An antibody approaching this site faces a surface crowded with aspartate and glutamate, broken by a few nonpolar side chains and stretches of exposed backbone. Burying those carboxylates strips away their water, so the binder has to supply suitable partners in return. The target is an AsnC family transcriptional regulator from Halobacteria.

Target sequence: MVEAYVMITAAAGTARTVAETISELDEVSRARIIAGEFDIIAEVEAASNQELLSVVTEDIQSIENVGHTRTCIVLE

Starting antibody Fv: VH: QVQLVQSGAEVKKPGSSVKVSCKASGYFFYYSRTHWVRQAPGQGLEWIGYIYPIRGSTEYNQKFKDKATITADESTNTAYMELSSLRSEDTAVYYCARLKRNDAYWGQGTLVTVSS VL: DIQMTQSPSTLSASVGDRVTITCSASSSIDSVHWYQQKPGKAPKLLIYTTSNLQSGVPARFSGSGSGTEFTLTISSLQPDDFATYYCHQDHNGRWTFGQGTKVEVK

Predicted starting complex, target first:
Amino acid sequence: MVEAYVMITAAAGTARTVAETISELDEVSRARIIAGEFDIIAEVEAASNQELLSVVTEDIQSIENVGHTRTCIVLE
Amino acid sequence: QVQLVQSGAEVKKPGSSVKVSCKASGYFFYYSRTHWVRQAPGQGLEWIGYIYPIRGSTEYNQKFKDKATITADESTNTAYMELSSLRSEDTAVYYCARLKRNDAYWGQGTLVTVSS
Amino acid sequence: DIQMTQSPSTLSASVGDRVTITCSASSSIDSVHWYQQKPGKAPKLLIYTTSNLQSGVPARFSGSGSGTEFTLTISSLQPDDFATYYCHQDHNGRWTFGQGTKVEVK
Repeated sequence: MVEAYVMITAAAGTARTVAETISELDEVSRARIIAGEFDIIAEVEAASNQELLSVVTEDIQSIENVGHTRTCIVLE
Repeated sequence: QVQLVQSGAEVKKPGSSVKVSCKASGYFFYYSRTHWVRQAPGQGLEWIGYIYPIRGSTEYNQKFKDKATITADESTNTAYMELSSLRSEDTAVYYCARLKRNDAYWGQGTLVTVSS
Repeated sequence: DIQMTQSPSTLSASVGDRVTITCSASSSIDSVHWYQQKPGKAPKLLIYTTSNLQSGVPARFSGSGSGTEFTLTISSLQPDDFATYYCHQDHNGRWTFGQGTKVEVK
């Protein structure tokens, strides 16, 4: 089990819709709107580092209006 | 509200095929795995496989890889499972299901009866 | 694939009894989910990720375990609890169920 926080930018005015869509992904337990450089923080649980990469690159980044992502893997 | 609604019961002869549908509503079907599970009379639950539309992928239990074909129609939010070359031991209730970390949703089940 | 073995297969109990059902995995896993199923009905999720109670599930249900051994406990059996229980694990989207435990009236 790998846990990560994925920070996500969204196109202007779309953060709520993007967060709702991200929260529907099976590996995403919660997605919250935040203020700062990023617009959304998602809590992701994946079976492996390879699956975590797939969630970010194939699932999250394929969602309309998603910009950049930054992944922080939980160590403890 | 989240719902998975399945097609009605089927009675089939050995050697034929059947296609069971599972229409999803109340959530984003494209972003979720839809699983299929069978339960033979008086028996436990057996996982058949899933379809995951966002990745365009399917996975199967090895036991069912030559028996079941899982597809989806994203325009209607419907998953399908086709069972081929039916035999009497394929008689079972077939469920579609979605499991997200803290939510589980099951269709009502579709009884498929295979008899001469 | 990971195999899940439940014990006991059948359990006779009375209202008020403490019921414990175990599930053993063929290799170490992160967590299990527990379902209740009544005749003619789809399974209902009780416990997710080993120990978390699903919304609307009575507090008399609890789950615990780690590694290869997991338990579902009903602290004081109620009439509504006579049913079949399944453990379930999810590994990269691949599912495995225990064979089930039928809890029936003594």

All structures and binding outcomes here are computed predictions, with no affinity measurements behind them. H: and L: mark the binder's heavy and light chains, numbered sequentially along each, and unprefixed residues belong to the target. Each variant is built on and compared with the reference, the best design so far.

The first variant is H:R33F, in CDR-H1. The arginine forms salt bridges with D26, E27 and E51, and a backbone hydrogen bond with D26. Predicted affinity decreases sharply. No reliable bound structure emerges, probably because a phenyl ring offers three carboxylates neither charge nor hydrogen bonds.

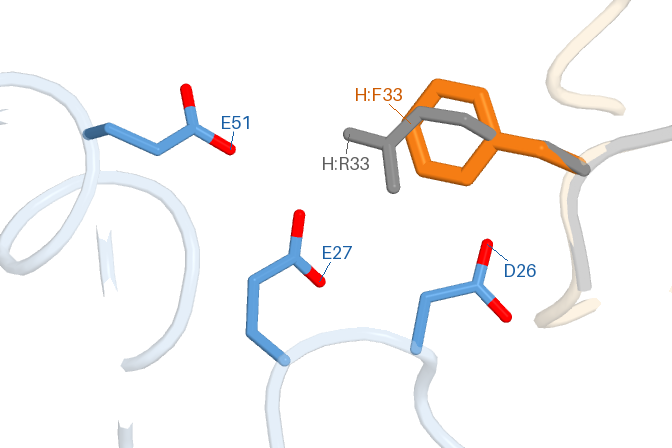
H:R33F overlaid on the reference pose near D26, E27 and E51, with the old side chain gray, the new one orange and target residues blue. Each close-up shows one of several predicted models, with close polar atoms joined by dashes; the text counts only contacts that most of the models share.

H:R33G removes the same salt-bridging side chain altogether. Again predicted affinity decreases steeply, and the pose is uncertain. Glycine cannot crowd anything, which suggests that phenylalanine's bulk is not the whole problem.

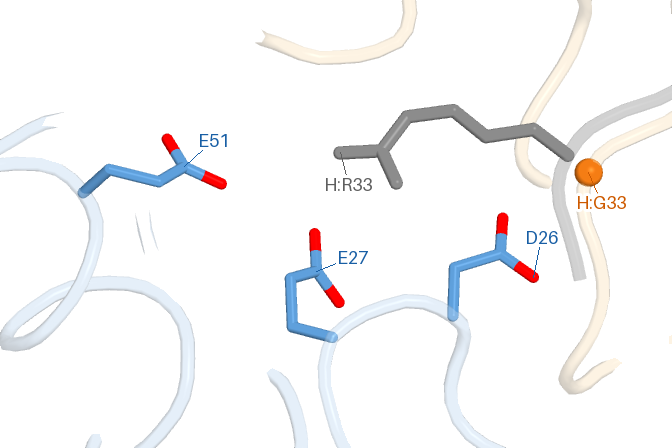
H:R33G beside D26, E27 and E51.

H:Y31R replaces a CDR-H1 tyrosine that rests against T21, L25 and I63. The result is a large decrease in predicted affinity, with no dependable pose. Although the target is acidic overall, this patch is mostly nonpolar and likely suits a ring better than a charge.

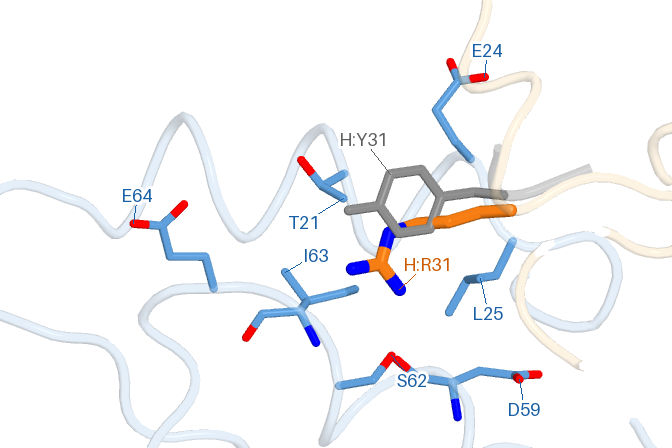
H:Y31R overlaid on the reference pose, with nearby residues including T21, L25 and I63.

The next variant pairs H:Y31F with H:Y52F, removing the hydroxyl from that same ring and from a CDR-H2 tyrosine that hydrogen-bonds to D59. Predicted affinity decreases greatly, and the binder cannot be placed with confidence. Losing the D59 bond is a plausible cause, but the two edits cannot be separated.

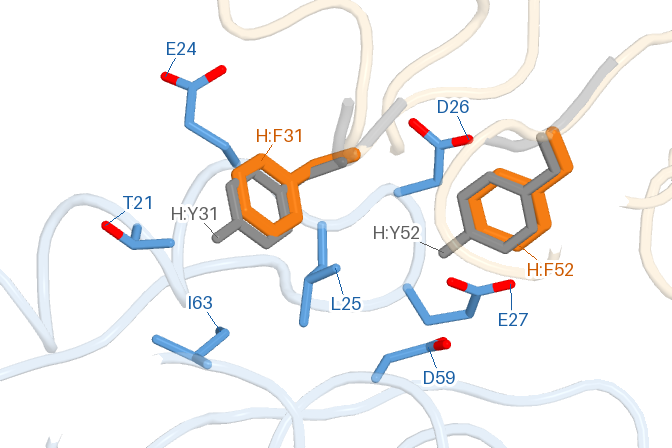
H:Y31F and H:Y52F, with nearby residues including T21, L25, D59 and I63.

H:R55Y changes the CDR-H2 arginine that bridges to E51 and D59. Predicted affinity decreases by a wide margin, leaving no trustworthy pose. Tyrosine can donate a hydrogen bond, but presumably cannot stand in for a cation between two acids.

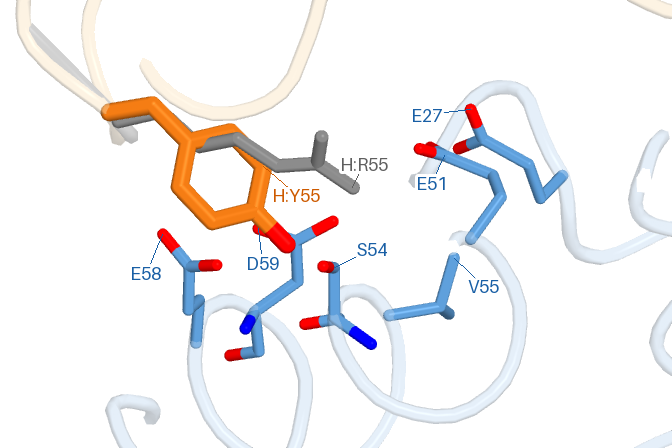
H:R55Y overlaid on the reference pose, with nearby residues including E51, E58 and D59.

H:R55N puts a small amide in place of that bridging arginine. Here too the decrease in predicted affinity is large and the pose unresolved. Both replacements are polar but neutral, pointing to a need for charge, perhaps combined with reach.

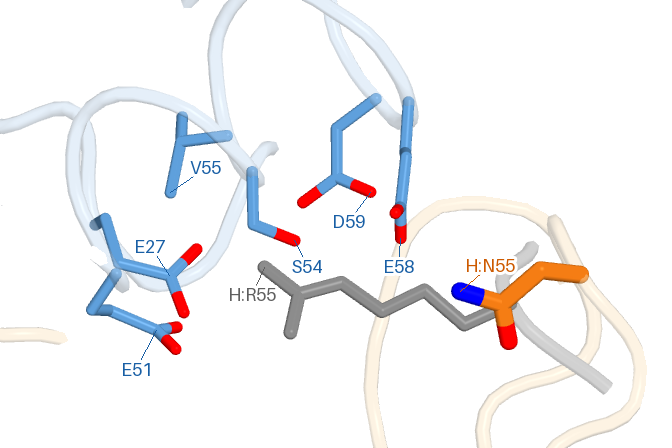
H:R55N, with nearby residues including E51, E58 and D59.

H:R33K keeps a positive charge at the position that engages D26, E27 and E51. Predicted affinity decreases heavily, with no convincing complex. Charge alone seems insufficient: arginine's flat guanidinium can spread hydrogen bonds across several partners in a way that lysine's compact tip cannot.

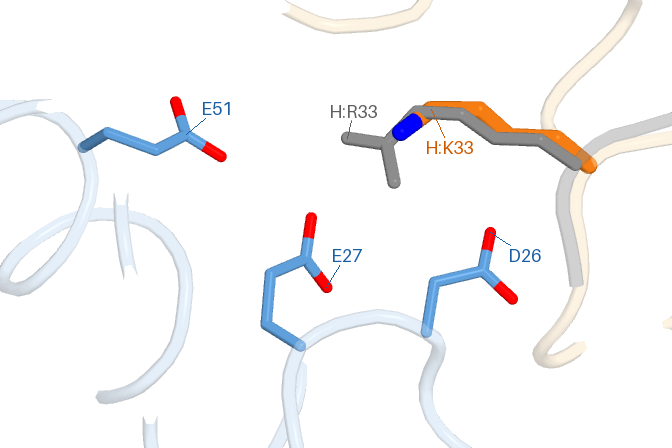
H:R33K beside D26, E27 and E51.

H:R33K now comes with H:K100L, replacing a CDR-H3 lysine that hydrogen-bonds to the backbone of S23 and V28 and lies against E24. Predicted affinity decreases markedly, and no pose is secure. Leucine cannot make those side-chain bonds, but H:R33K alone already produces a large loss, so little is learned about H:K100.

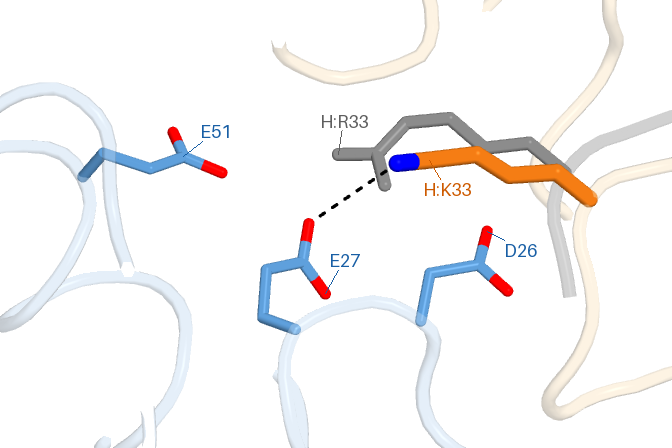
The H:R33K edit of this pair, beside D26, E27 and E51.

L:W95T shrinks a CDR-L3 tryptophan that has no persistent contact with the target. Predicted affinity increases greatly, and this variant becomes the reference. The threonine makes no lasting contact either, but H:S32 and the backbone of H:R101 gain hydrogen bonds to D26, while H:K100 stops packing against E24 and H:R101 against S29. The effect looks indirect; removing a bulky ring may let the heavy-chain loops settle differently.

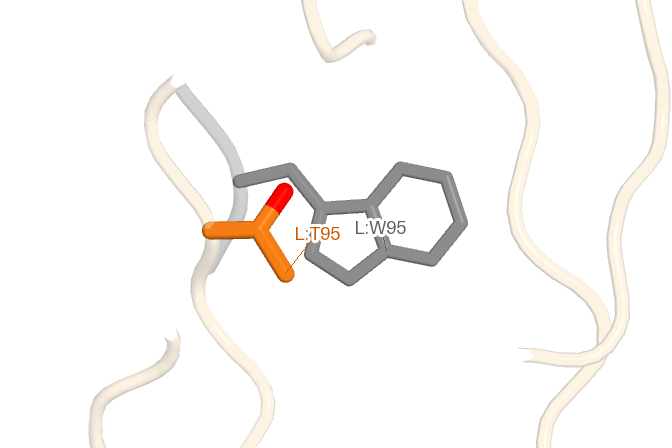
L:W95T, with no target residue near enough to draw.

H:F28H alters a CDR-H1 phenylalanine that lies against T21 and E24 and bonds to E24 through its backbone. Predicted affinity increases, so the edit is carried forward. Histidine keeps the backbone bond and adds another hydrogen bond to E24, although H:R98 loses its salt bridge there. A polar ring may be the better neighbor for this glutamate.

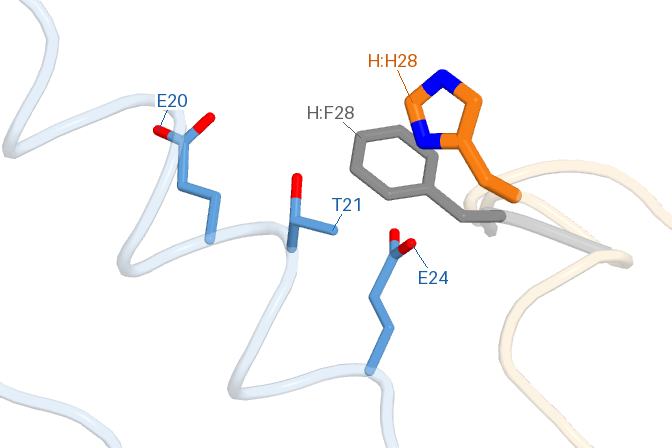
H:F28H near E20, T21 and E24.

H:P53L and L:S31Y arrive together. The CDR-H2 proline has no stable target contact, and the CDR-L1 serine only grazes M1. With an increase in predicted affinity, both join the reference. The leucine also lacks steady contact, whereas the tyrosine packs against M1 and A47. Elsewhere, H:Y27 meets E24, H:R55 meets E58 and H:R101 bonds to the E45 backbone; H:Y31 loses E24 and L25, and H:R33 loses E51. Added nonpolar contact is an appealing explanation, but neither edit is tested alone.

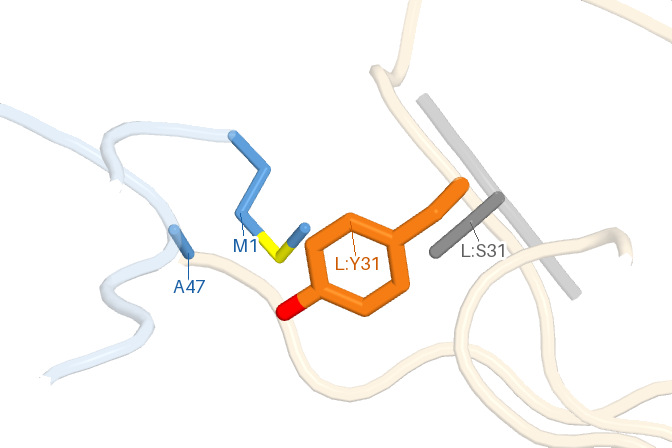
The L:S31Y edit of this pair, beside M1 and A47.

H:H28P replaces the histidine, whose steady contact in this reference is its backbone hydrogen bond to E24. Predicted affinity decreases. Proline merely packs against E24, and H:Y27 loses its contact there, although H:Y31 regains L25 and H:R98 its E24 salt bridge. Proline has no backbone NH, which likely removes the bond that both phenylalanine and histidine make.

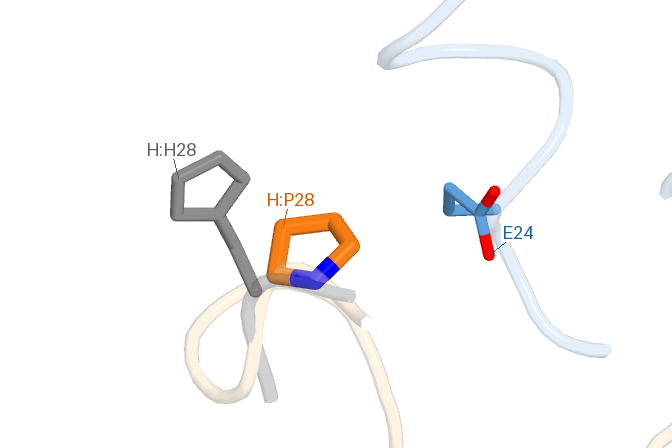
H:H28P beside E24.

H:R33H revisits the arginine that now bridges to D26 and E27 and retains its backbone bond to D26. Predicted affinity decreases. Histidine keeps that bond and adds another to D26, and H:Y31 touches E24 again, but both salt bridges vanish. A short, mostly neutral ring seems only a partial substitute. The reference has changed, so this milder loss does not show that histidine outperforms lysine.

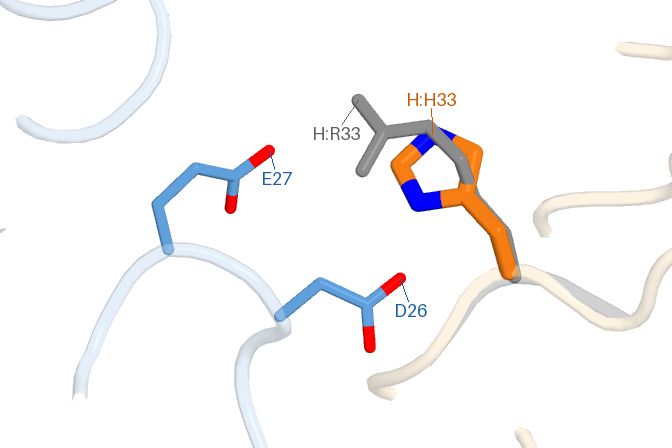
H:R33H beside D26 and E27.

H:Y27R swaps out a CDR-H1 tyrosine lying against E24. Predicted affinity is essentially unchanged, and the reference stands. Arginine still packs on E24 and hydrogen-bonds to T21, while H:R98 recovers its E24 salt bridge and H:H28 loses its backbone bond. These gains and losses may cancel.

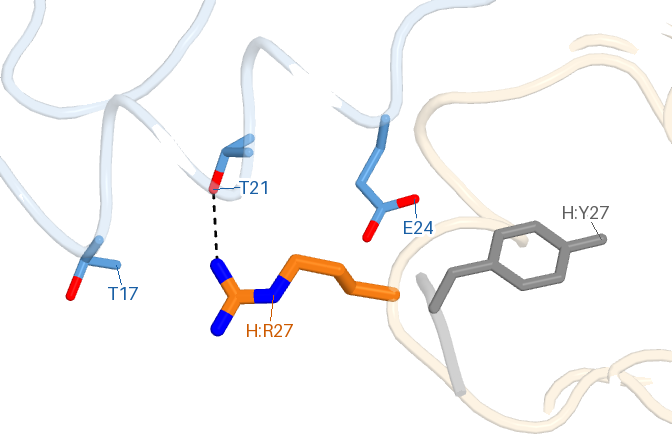
H:Y27R near T17, T21 and E24, with the reference binder overlaid on the variant's pose.

L:D30R reverses the charge of a CDR-L1 aspartate that touches M1 and hydrogen-bonds to its backbone. There is a steep decrease in predicted affinity. Arginine keeps both contacts, but packing is lost between H:Y27 and E24, H:R55 and E58, and L:Y31 and A47. The local contacts do not explain the drop, though aspartate may better suit a positively charged amino terminus at M1.

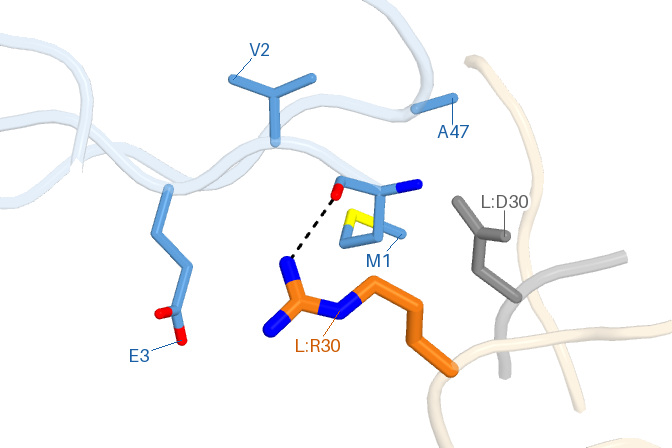
L:D30R near M1, V2, E3 and A47.

The best design carries L:W95T, H:F28H, H:P53L and L:S31Y. Its predicted affinity is far above that of the start, and its interface is modelled with confidence.

Its sequences: VH: QVQLVQSGAEVKKPGSSVKVSCKASGYHFYYSRTHWVRQAPGQGLEWIGYIYLIRGSTEYNQKFKDKATITADESTNTAYMELSSLRSEDTAVYYCARLKRNDAYWGQGTLVTVSS VL: DIQMTQSPSTLSASVGDRVTITCSASSSIDYVHWYQQKPGKAPKLLIYTTSNLQSGVPARFSGSGSGTEFTLTISSLQPDDFATYYCHQDHNGRTTFGQGTKVEVK

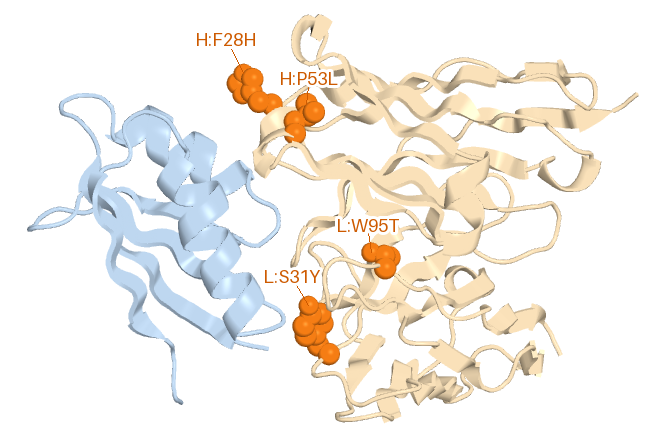
The whole final complex, with the target pale blue, the binder pale orange and side chains that differ from the start as orange spheres.

For this target, the predictions favor arginine at H:33, facing D26 and E27, and at H:55, facing D59. They favor tyrosine at H:31 against T21 and I63, and a polar ring with a free backbone NH at H:28 for E24. The M1 edge appears to suit aspartate at L:30 and perhaps an aromatic at L:31, while threonine is preferred to tryptophan at L:95. H:Y52, H:K100 and H:R101 supply further polar contacts, though none is tested alone.

The predictions argue against replacing the two anchoring arginines, putting proline at H:28, or removing the H:31 and H:52 hydroxyls together. They also discourage adding positive charge simply because the target is acidic: a new arginine brings no gain at H:27 and a large predicted loss at H:31 or L:30.